Editing a nanobody against Sesamum dynein light chain

Target, dynein light chain from Sesamum: MSDYASITSAAQSRGKQVDVKLVEMKRDMMDDAINIAVDALSMFSVHQDVAEYMKKMFDKKHGAPWHCIVGHYFGSYVSHEKDSFIYFHVDNTAVLLYKSGVIVRG

Starting nanobody, numbered sequentially along the chain: QVQLVESGGGLVQAGGSLRLSCAASGFTVEDDFMAWYRQAPGKEREWVAAIDELENEPKYADSVKGRFTISRDNAKNTVYLQMNSLKPEDTAVYYCYVRTDGSYWGQGTQVTVSA

Co-folded model of the target and the binder:
């Protein structure tokens, strides 16, 4: 059974093609990342708004601090916590999402 | 088992109004992302309106802003879409979408707007 195939089919029902490039997270969290990305790309045309939405959703649902980068072309190399990293494409848009660091309190 | 039941679709003349409802059952999870999508014949399914859990501020596609209003009754896990000033281009099957622990779709309800 391929968990990747089922989430790909769910995204296709909303007219999006998903390609998971690298993942280090549990299935339910991966599904969440992909579903929330498709939500955000439906609602926002500005990549920074997509990234903000995803980061805020993941902070609330899975504990801060998460980081998200959205774009067409970028290189990345990051440190991340265990089971807290995904890099994937939705159509031509690349999404990097990971948890790393400490919450800064004011 | 999670179920989404849409209601309120129908035939209406241009300029008219309809109110769609989407009732969720089979789960009592906290408020999450709730949205309406629509699919016209020969077109891809497109997002129409959403309420999310972070700020509870509704968001709308440009094509419906000022005419449609999404609202939510959290106690009933029910989402509404009030559609005013309907146009023939609003003709579509409207689908409720709820994302909680997973993604859930309703069966769809037909809205037909005659000229």
């Amino acid at each position: 059974m391929s968990d990747y195939a089922s989430i790909t089919s769910a995204a296709q029902s909303r007219g999006k093609q998903v390609d998971v490039k690298l993942v280090e997270m549990k299935r339910d969290m991966m599904d969440d990342a992909i579903n929330i990305a498709v939500d955000a790309l439906s609602m926002f045309s500005v990549h920074q708004d997509v990234a903000e939405y995803m980061k805020k959703m993941f902070d609330k649902k899975h504990g801060a601090p998460w980081h998200c980068i959205v774009g067409h072309y970028f290189g990345s190399y990051v440190s991340h916590e265990k089971d807290s990293f995904i890099y994937f494409h939705v159509d031509n848009t690349a999404v990097l999402l990971y948890k790393s660091g400490v919450i800064v309190r004011g | 088992q999670v179920q989404l039941v849409e209601s309120g679709g129908g035939l209406v003349q241009a300029g008219g109004s309809l109110r769609l409802s989407c009732a969720a059952s089979g789960f009592t999870v906290e408020d999450d992302f709730m949205a309406w999508y629509r699919q016209a014949p020969g077109k891809e399914r497109e997002w129409v309106a959403a309420i999310d859990e972070l700020e509870n501020e509704p968001k709308y596609a440009d094509s419906v802003k000022g005419r449609f209003t999404i609202s939510r009754d959290n106690a009933k896990n029910t989402v509404y879409l009030q559609m005013n000033s309907l146009k023939p281009e609003d003709t579509a099957v409207y689908y409720c979408y709820v994302r909680t622990d997973g993604s859930y779709w309703g069966q769809g309800t037909q809205v037909t707007v005659s000229a």

All structures and binding effects here were computed rather than measured, and they may be mistaken.

1. The first candidate made two nanobody edits, D52E and R99W. D52 in CDR2 had touched the target's Y53, while R99 in CDR3 lay against N35 and I36 and salt-bridged D39. The pair shifted predicted binding very unfavorably, with no reliable pose. Tryptophan could not replace the salt bridge, and its bulk may have crowded that helix.

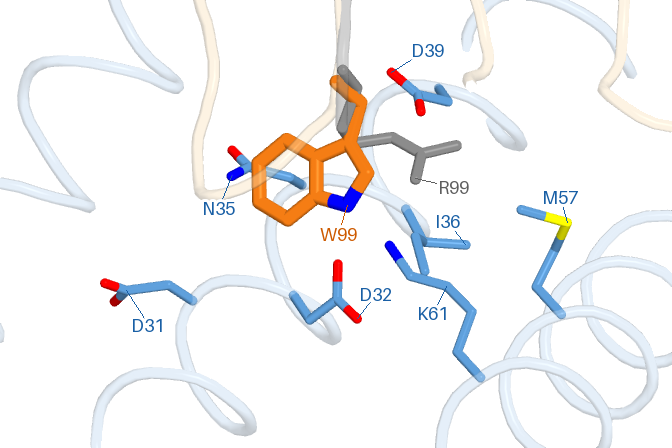
R99W near target N35, I36 and D39, with the old side chain gray, the new one orange and target residues blue. Throughout, dashed lines are the polar contacts of just the one model drawn; the text goes by what most predictions agree on, which may be fewer bonds.

2. E55Y changed a CDR2 residue without steady contacts, and R99G removed the arginine paired with target D39. The modelled interaction gained strength over the starting design, making this the current lead. Y55 hydrogen-bonded to the target's K56, perhaps offsetting G99's lack of contacts. The binder's D52 gained target M43, while its E53 lost a backbone hydrogen bond to K60 and approached the like-charged D39.

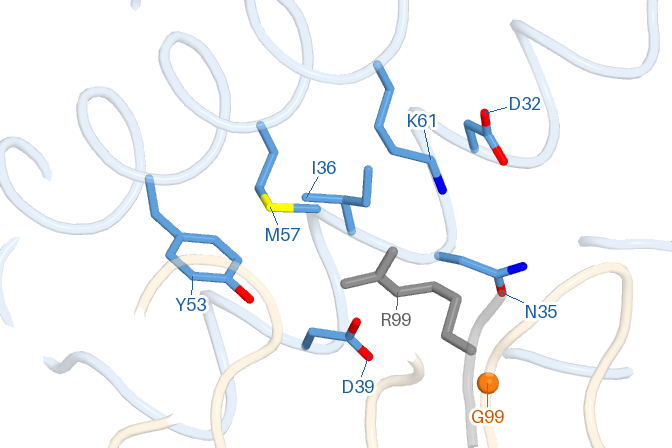
R99G beside target N35, I36 and D39.

3. F33V shrank a CDR1 ring resting on the target's D39 and M43, and T100V changed a CDR3 residue without steady contacts. Predicted binding was far worse than the current lead's. No dependable pose emerged, possibly because valine was too short to cover the methionine.

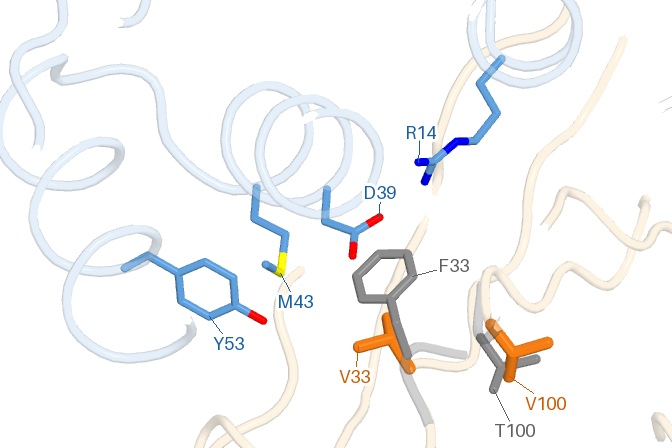
F33V and T100V with target D39 and M43.

4. Next came L54F, Y55N and Y104Q. In CDR2, L54 had nestled against target Y53, K56 and M57, and Y55 had bonded to K56; Y104 in CDR3 had no regular partner. The edits moved computed binding sharply downward and left the pose uncertain. Altering two adjacent contact residues may have spoiled the loop's fit.

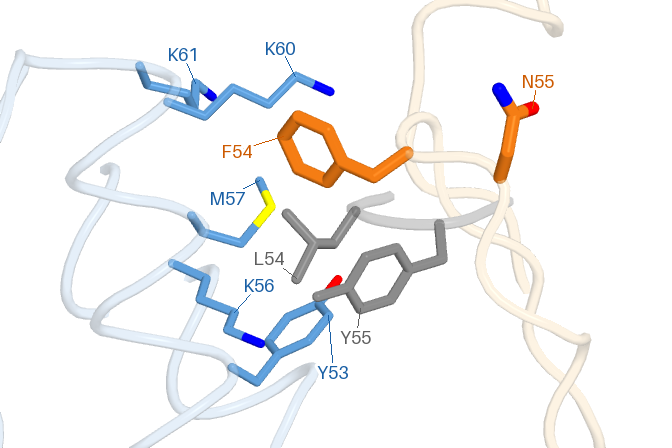
L54F and Y55N by target Y53, K56 and M57.

5. L54F was paired with Y55Q, changing the same two contacts on the target's Y53–M57 stretch while keeping the binder's Y104. The predicted interaction lost much strength against the current lead, again without a settled pose. The CDR2 edits thus sufficed, though either the added ring or the missing tyrosine could have been responsible.

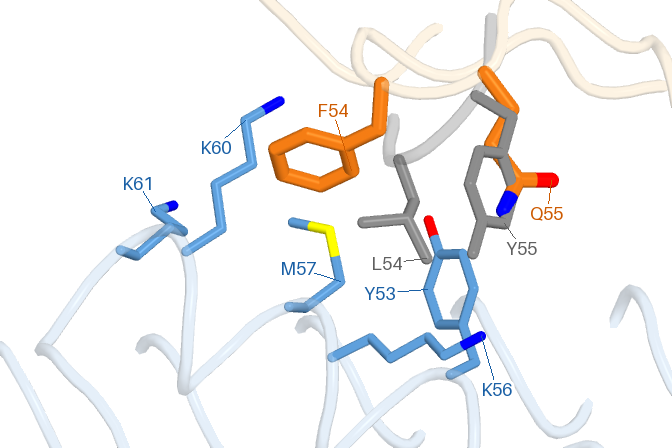
L54F and Y55Q by target Y53, K56 and M57.

6. L54A trimmed the leucine on target Y53, K56 and M57, while Y97Q replaced a CDR3 tyrosine that lay along R14 and hydrogen-bonded to it. Modelled binding fell far below the current lead's. The complex could not be placed reliably, plausibly because both edits removed nonpolar surface.

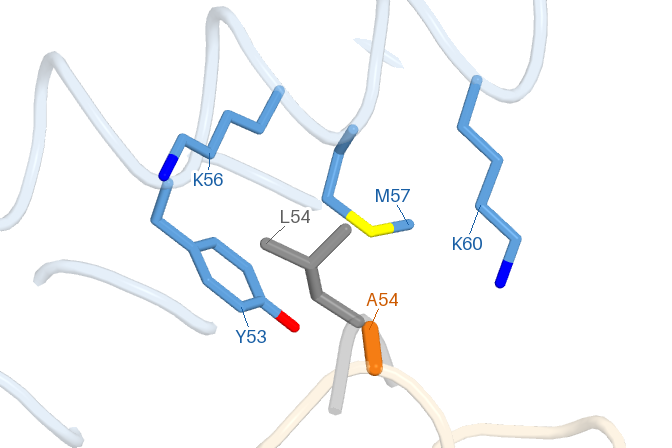
L54A facing target Y53, K56 and M57.

7. This candidate combined F33I, Y97E and S103K. F33 had covered target D39 and M43, Y97 had held R14, and S103 in CDR3 had grazed A10 and N35. Predicted binding shifted strongly for the worse, with no clear pose. Glutamate might have paired with R14, but two aromatic contacts were gone and the lysine brought positive charge near that arginine.

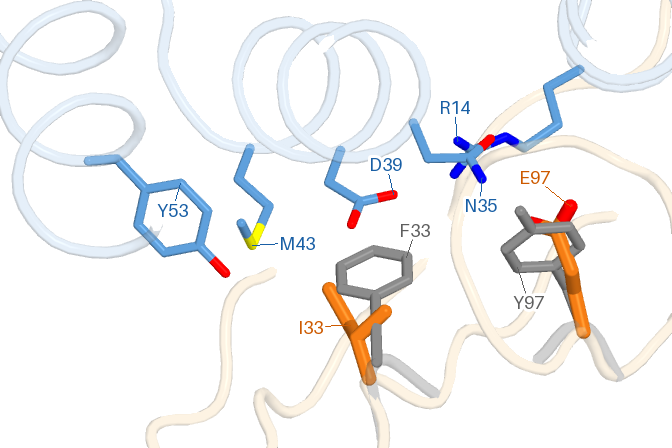
F33I and Y97E with target R14, D39 and M43.

8. D52P replaced a residue touching the target's M43 and Y53, and L54D replaced the leucine on Y53, K56 and M57. The computed interaction was much weaker than the current lead's. P52 kept only M43, D54 merely brushed M57 and K60, and the binder's Y55 lost its hydrogen bond. Despite the nearby lysines, this patch seemed to prefer nonpolar packing to a carboxylate, though proline may also have distorted the loop.

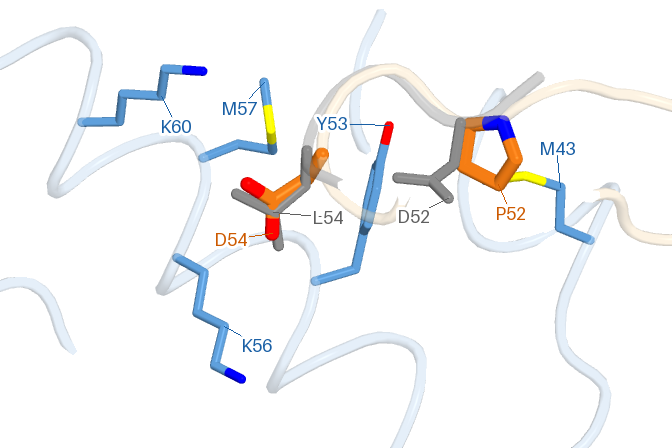
L54D and D52P near target M43, M57 and K60.

9. F33W, L54F and Y97L changed the residues on target D39 and M43, on Y53, K56 and M57, and on R14, respectively. Binding was predicted to be far poorer than the current lead's, and no pose was convincing. All three stayed hydrophobic, suggesting that shape mattered too.

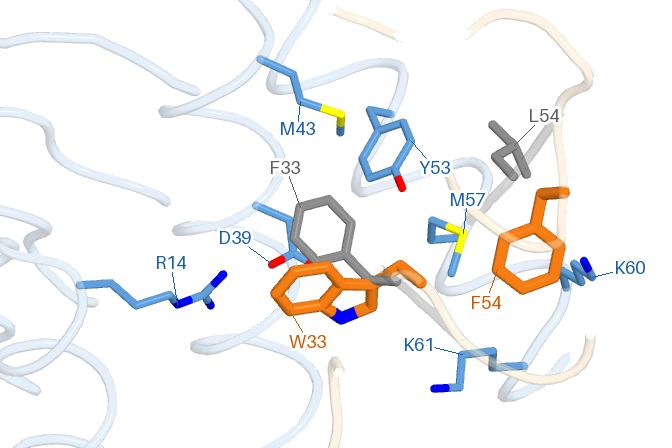
F33W and L54F with target D39, M43 and M57.

10. L54I rebranched the side chain on target Y53, K56 and M57, and S103D put charge on a residue skimming A10 and N35. Together they lowered predicted binding greatly. I54 kept the same partners and D103 only grazed A10, S13 and R14, but two hydrogen bonds vanished: binder Y55 to target K56, and binder W105 to target S13. Small displacements at both sites may have been enough.

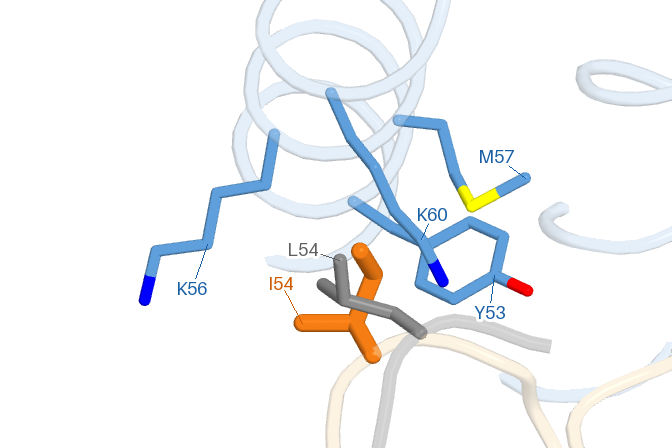
L54I against target Y53, K56 and M57.

11. F33L, L54P and S103W altered the ring on target D39 and M43, the leucine on Y53, K56 and M57, and the serine near A10. The modelled interaction lost a great deal of strength and had no trustworthy pose. A lost ring, a constrained backbone or tryptophan's bulk could each have contributed.

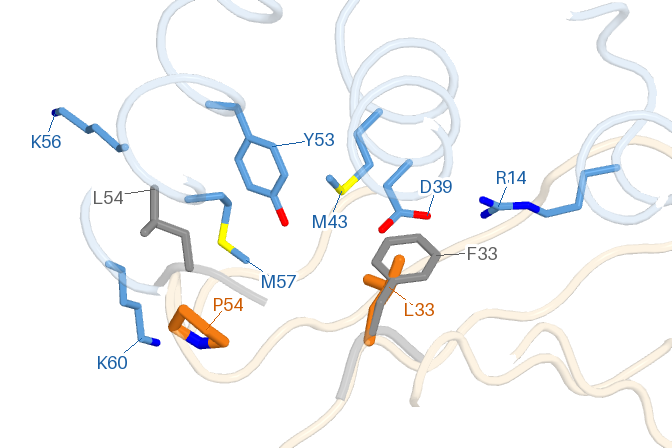
F33L and L54P with target M43, Y53 and M57.

12. Y97F removed the hydroxyl from the ring bonded to target R14, G99R restored arginine at a position without contacts, and S103V replaced the serine skimming A10 and N35. Predicted binding was better than the current lead's, and all three edits were carried forward. F97 still lay on R14, V103 packed against A10, and R99 regained N35 and the D39 salt bridge. These contacts apparently outweighed the lost hydrogen bond and R99's closeness to the target's positive R14 and K61.

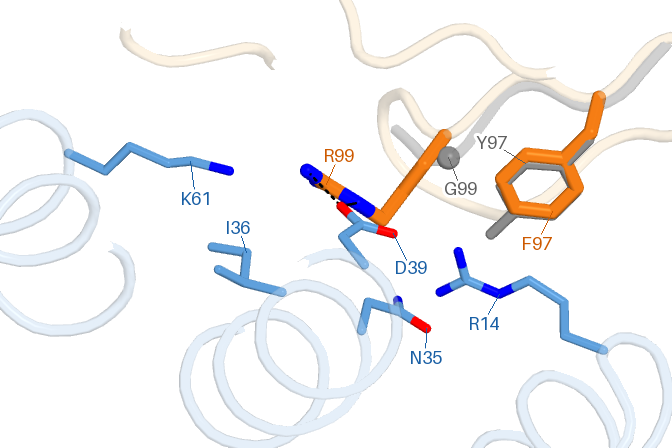
G99R and Y97F near target R14, N35 and D39.

13. F33T, F97Y and R99K changed the ring on target D39 and M43, the ring on R14, and the salt bridge to D39. They shifted computed binding very unfavorably, leaving no credible pose. Tyrosine had been tolerated at 97 and lysine kept the charge at 99, so losing F33 was a reasonable suspect.

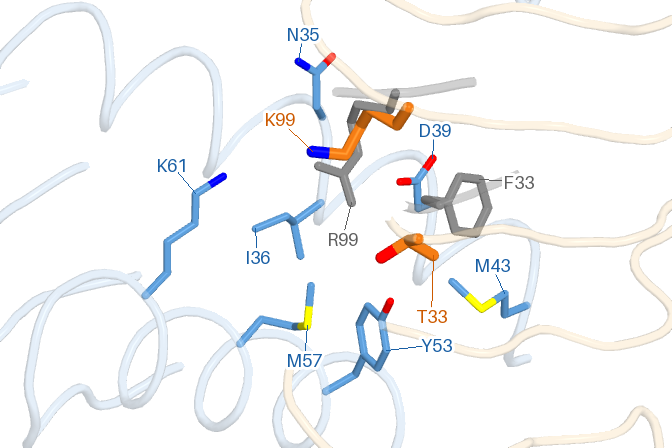
R99K and F33T near target D39 and M43.

14. F97P replaced the ring on target R14, and V103I lengthened the side chain on A10. The predicted interaction weakened greatly against the current lead, with no firm pose. Proline offered no flat face for the arginine and may have disrupted the strand leading into CDR3.

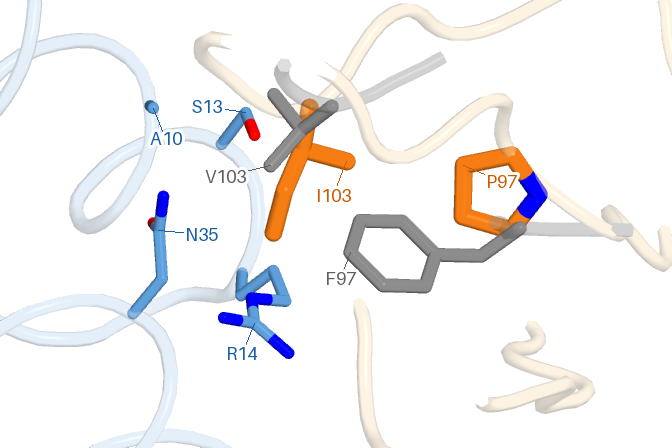
V103I and F97P beside target A10 and R14.

15. The edits were E53M, L54A and F97I. Binder E53 had touched target M57, made a backbone hydrogen bond to Y53 and sat near D39; L54 had contacted Y53, K56 and M57, and F97 had covered R14. Modelled binding was much worse than the current lead's, and the pose was unresolved. Lost packing at 54 and 97 may have swamped any relief of charge repulsion.

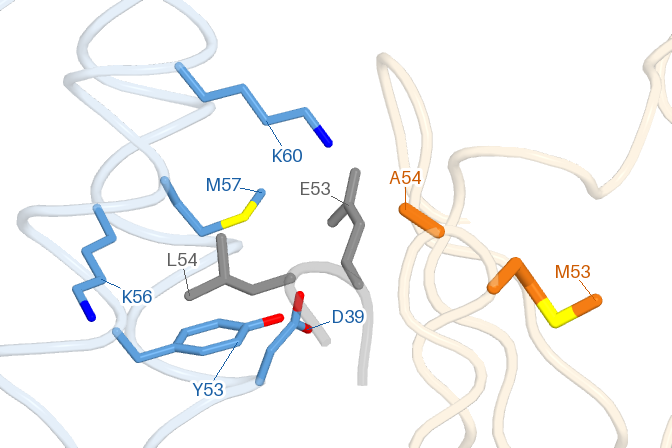
L54A and E53M near target D39, Y53 and M57.

16. D32N neutralized a binder CDR1 residue without steady contacts, and E53D shortened the acid touching target Y53 and M57 near D39. The pair shifted predicted binding favorably and became the current lead. Neither new residue made steady contact, but the pose moved. The binder's framework Y37 left target R14 to hydrogen-bond with S42, which binder W47 stopped touching. Binder D52 traded M43 for M57, and L54 reached K60. Less repulsion from target D39 may have helped, though the contacts did not settle the cause.

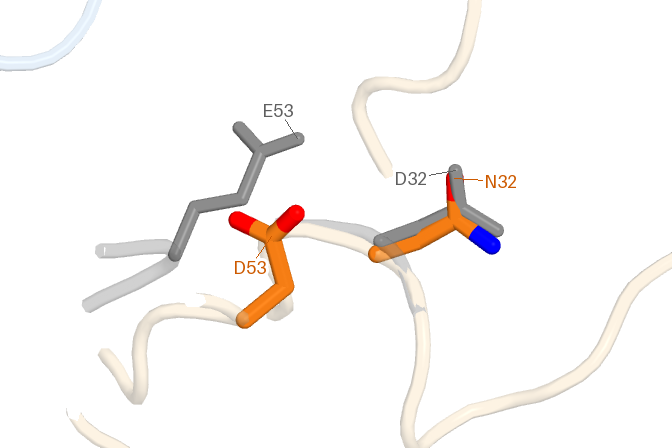
E53D and D32N, with no target residue close enough to be drawn.

17. D52N, K59I and R99K changed CDR2 residues on target M57 and F44, along with the arginine on N35 and D39. The computed interaction lost much of the current lead's strength and had no reliable pose. Lysine may have reproduced arginine's broad contact poorly, but the other edits obscured its effect.

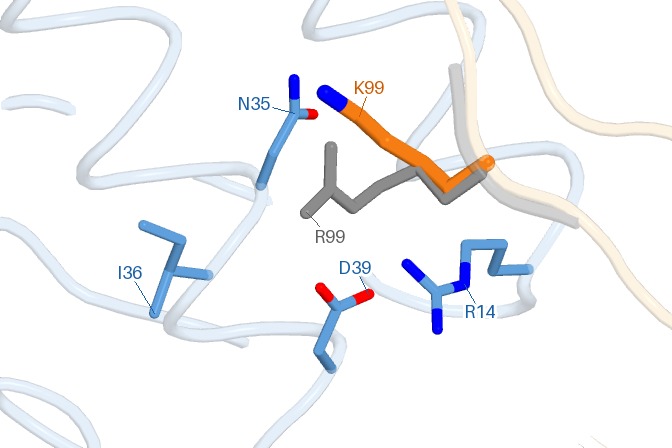
R99K near target R14, N35 and D39.

18. Y55I replaced a tyrosine that by now bonded to the target's K56 backbone and lay across K56, M57 and K60, while R99G removed the D39 salt bridge. Predicted binding was far below the current lead's, with no secure pose. G99 had been tolerated alongside Y55 in candidate 2, so losing both contacts together was probably too much.

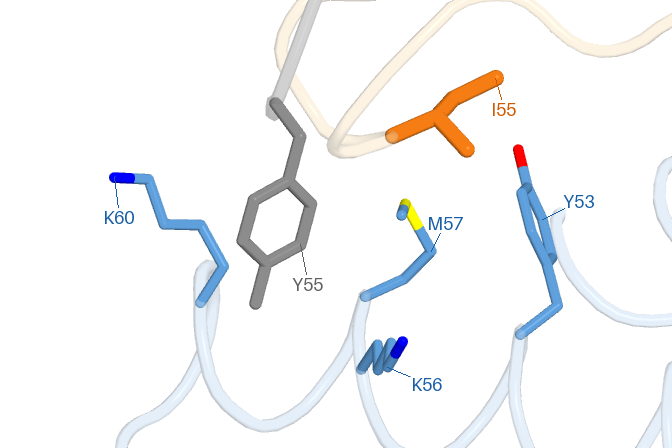
Y55I facing target K56, M57 and K60.

19. F97R replaced the ring on target R14, and R99Q neutralized the partner of D39. Modelled binding shifted strongly for the worse, and the pose was indeterminate. The edits likely set positive charge against R14 while removing it from the acid that favored it.

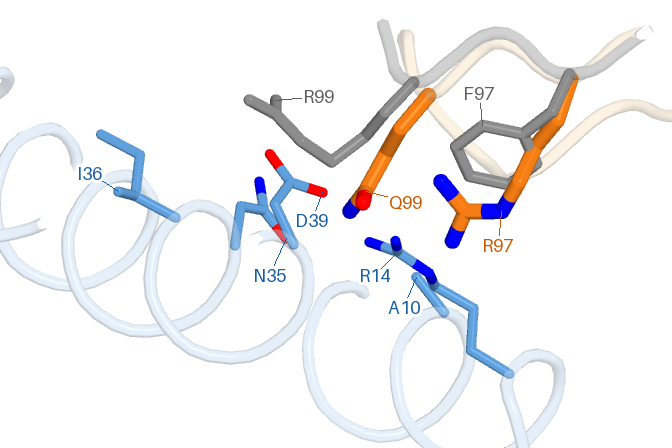
R99Q and F97R near target R14, N35 and D39.

Candidate 16 was the best overall, with a confidently modelled interface and far better predicted binding than the start. It carried D32N, E53D, E55Y, Y97F and S103V, with R99 restored.

Final sequence: QVQLVESGGGLVQAGGSLRLSCAASGFTVEDNFMAWYRQAPGKEREWVAAIDDLYNEPKYADSVKGRFTISRDNAKNTVYLQMNSLKPEDTAVYYCFVRTDGVYWGQGTQVTVSA

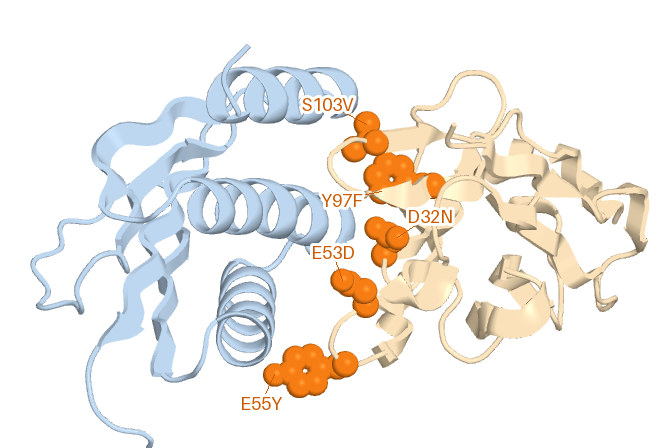
The final complex, with the target pale blue, the binder pale orange and side chains differing from the start as orange spheres.

The predictions favored a binder spanning three helical patches. At the target's D39–F44 stretch, they favored binder F33 and W47 covering M43, Y37 hydrogen-bonding to S42, K59 against F44, and R99 pairing with D39, although an earlier lead managed with G99. At the target's K56–K61 stretch, they favored nonpolar leucine at binder position 54 and tyrosine at 55, which offered both packing and a hydrogen bond. At target R14, they favored an aromatic ring at 97, with its hydroxyl dispensable, and a small nonpolar valine at 103.

Candidates that replaced F33 or L54, removed the ring at 97 or replaced Y55 all had much poorer predicted binding, and an acid crowding target D39 also looked worth avoiding. Because every candidate combined edits, these preferences remained inferences about individual positions.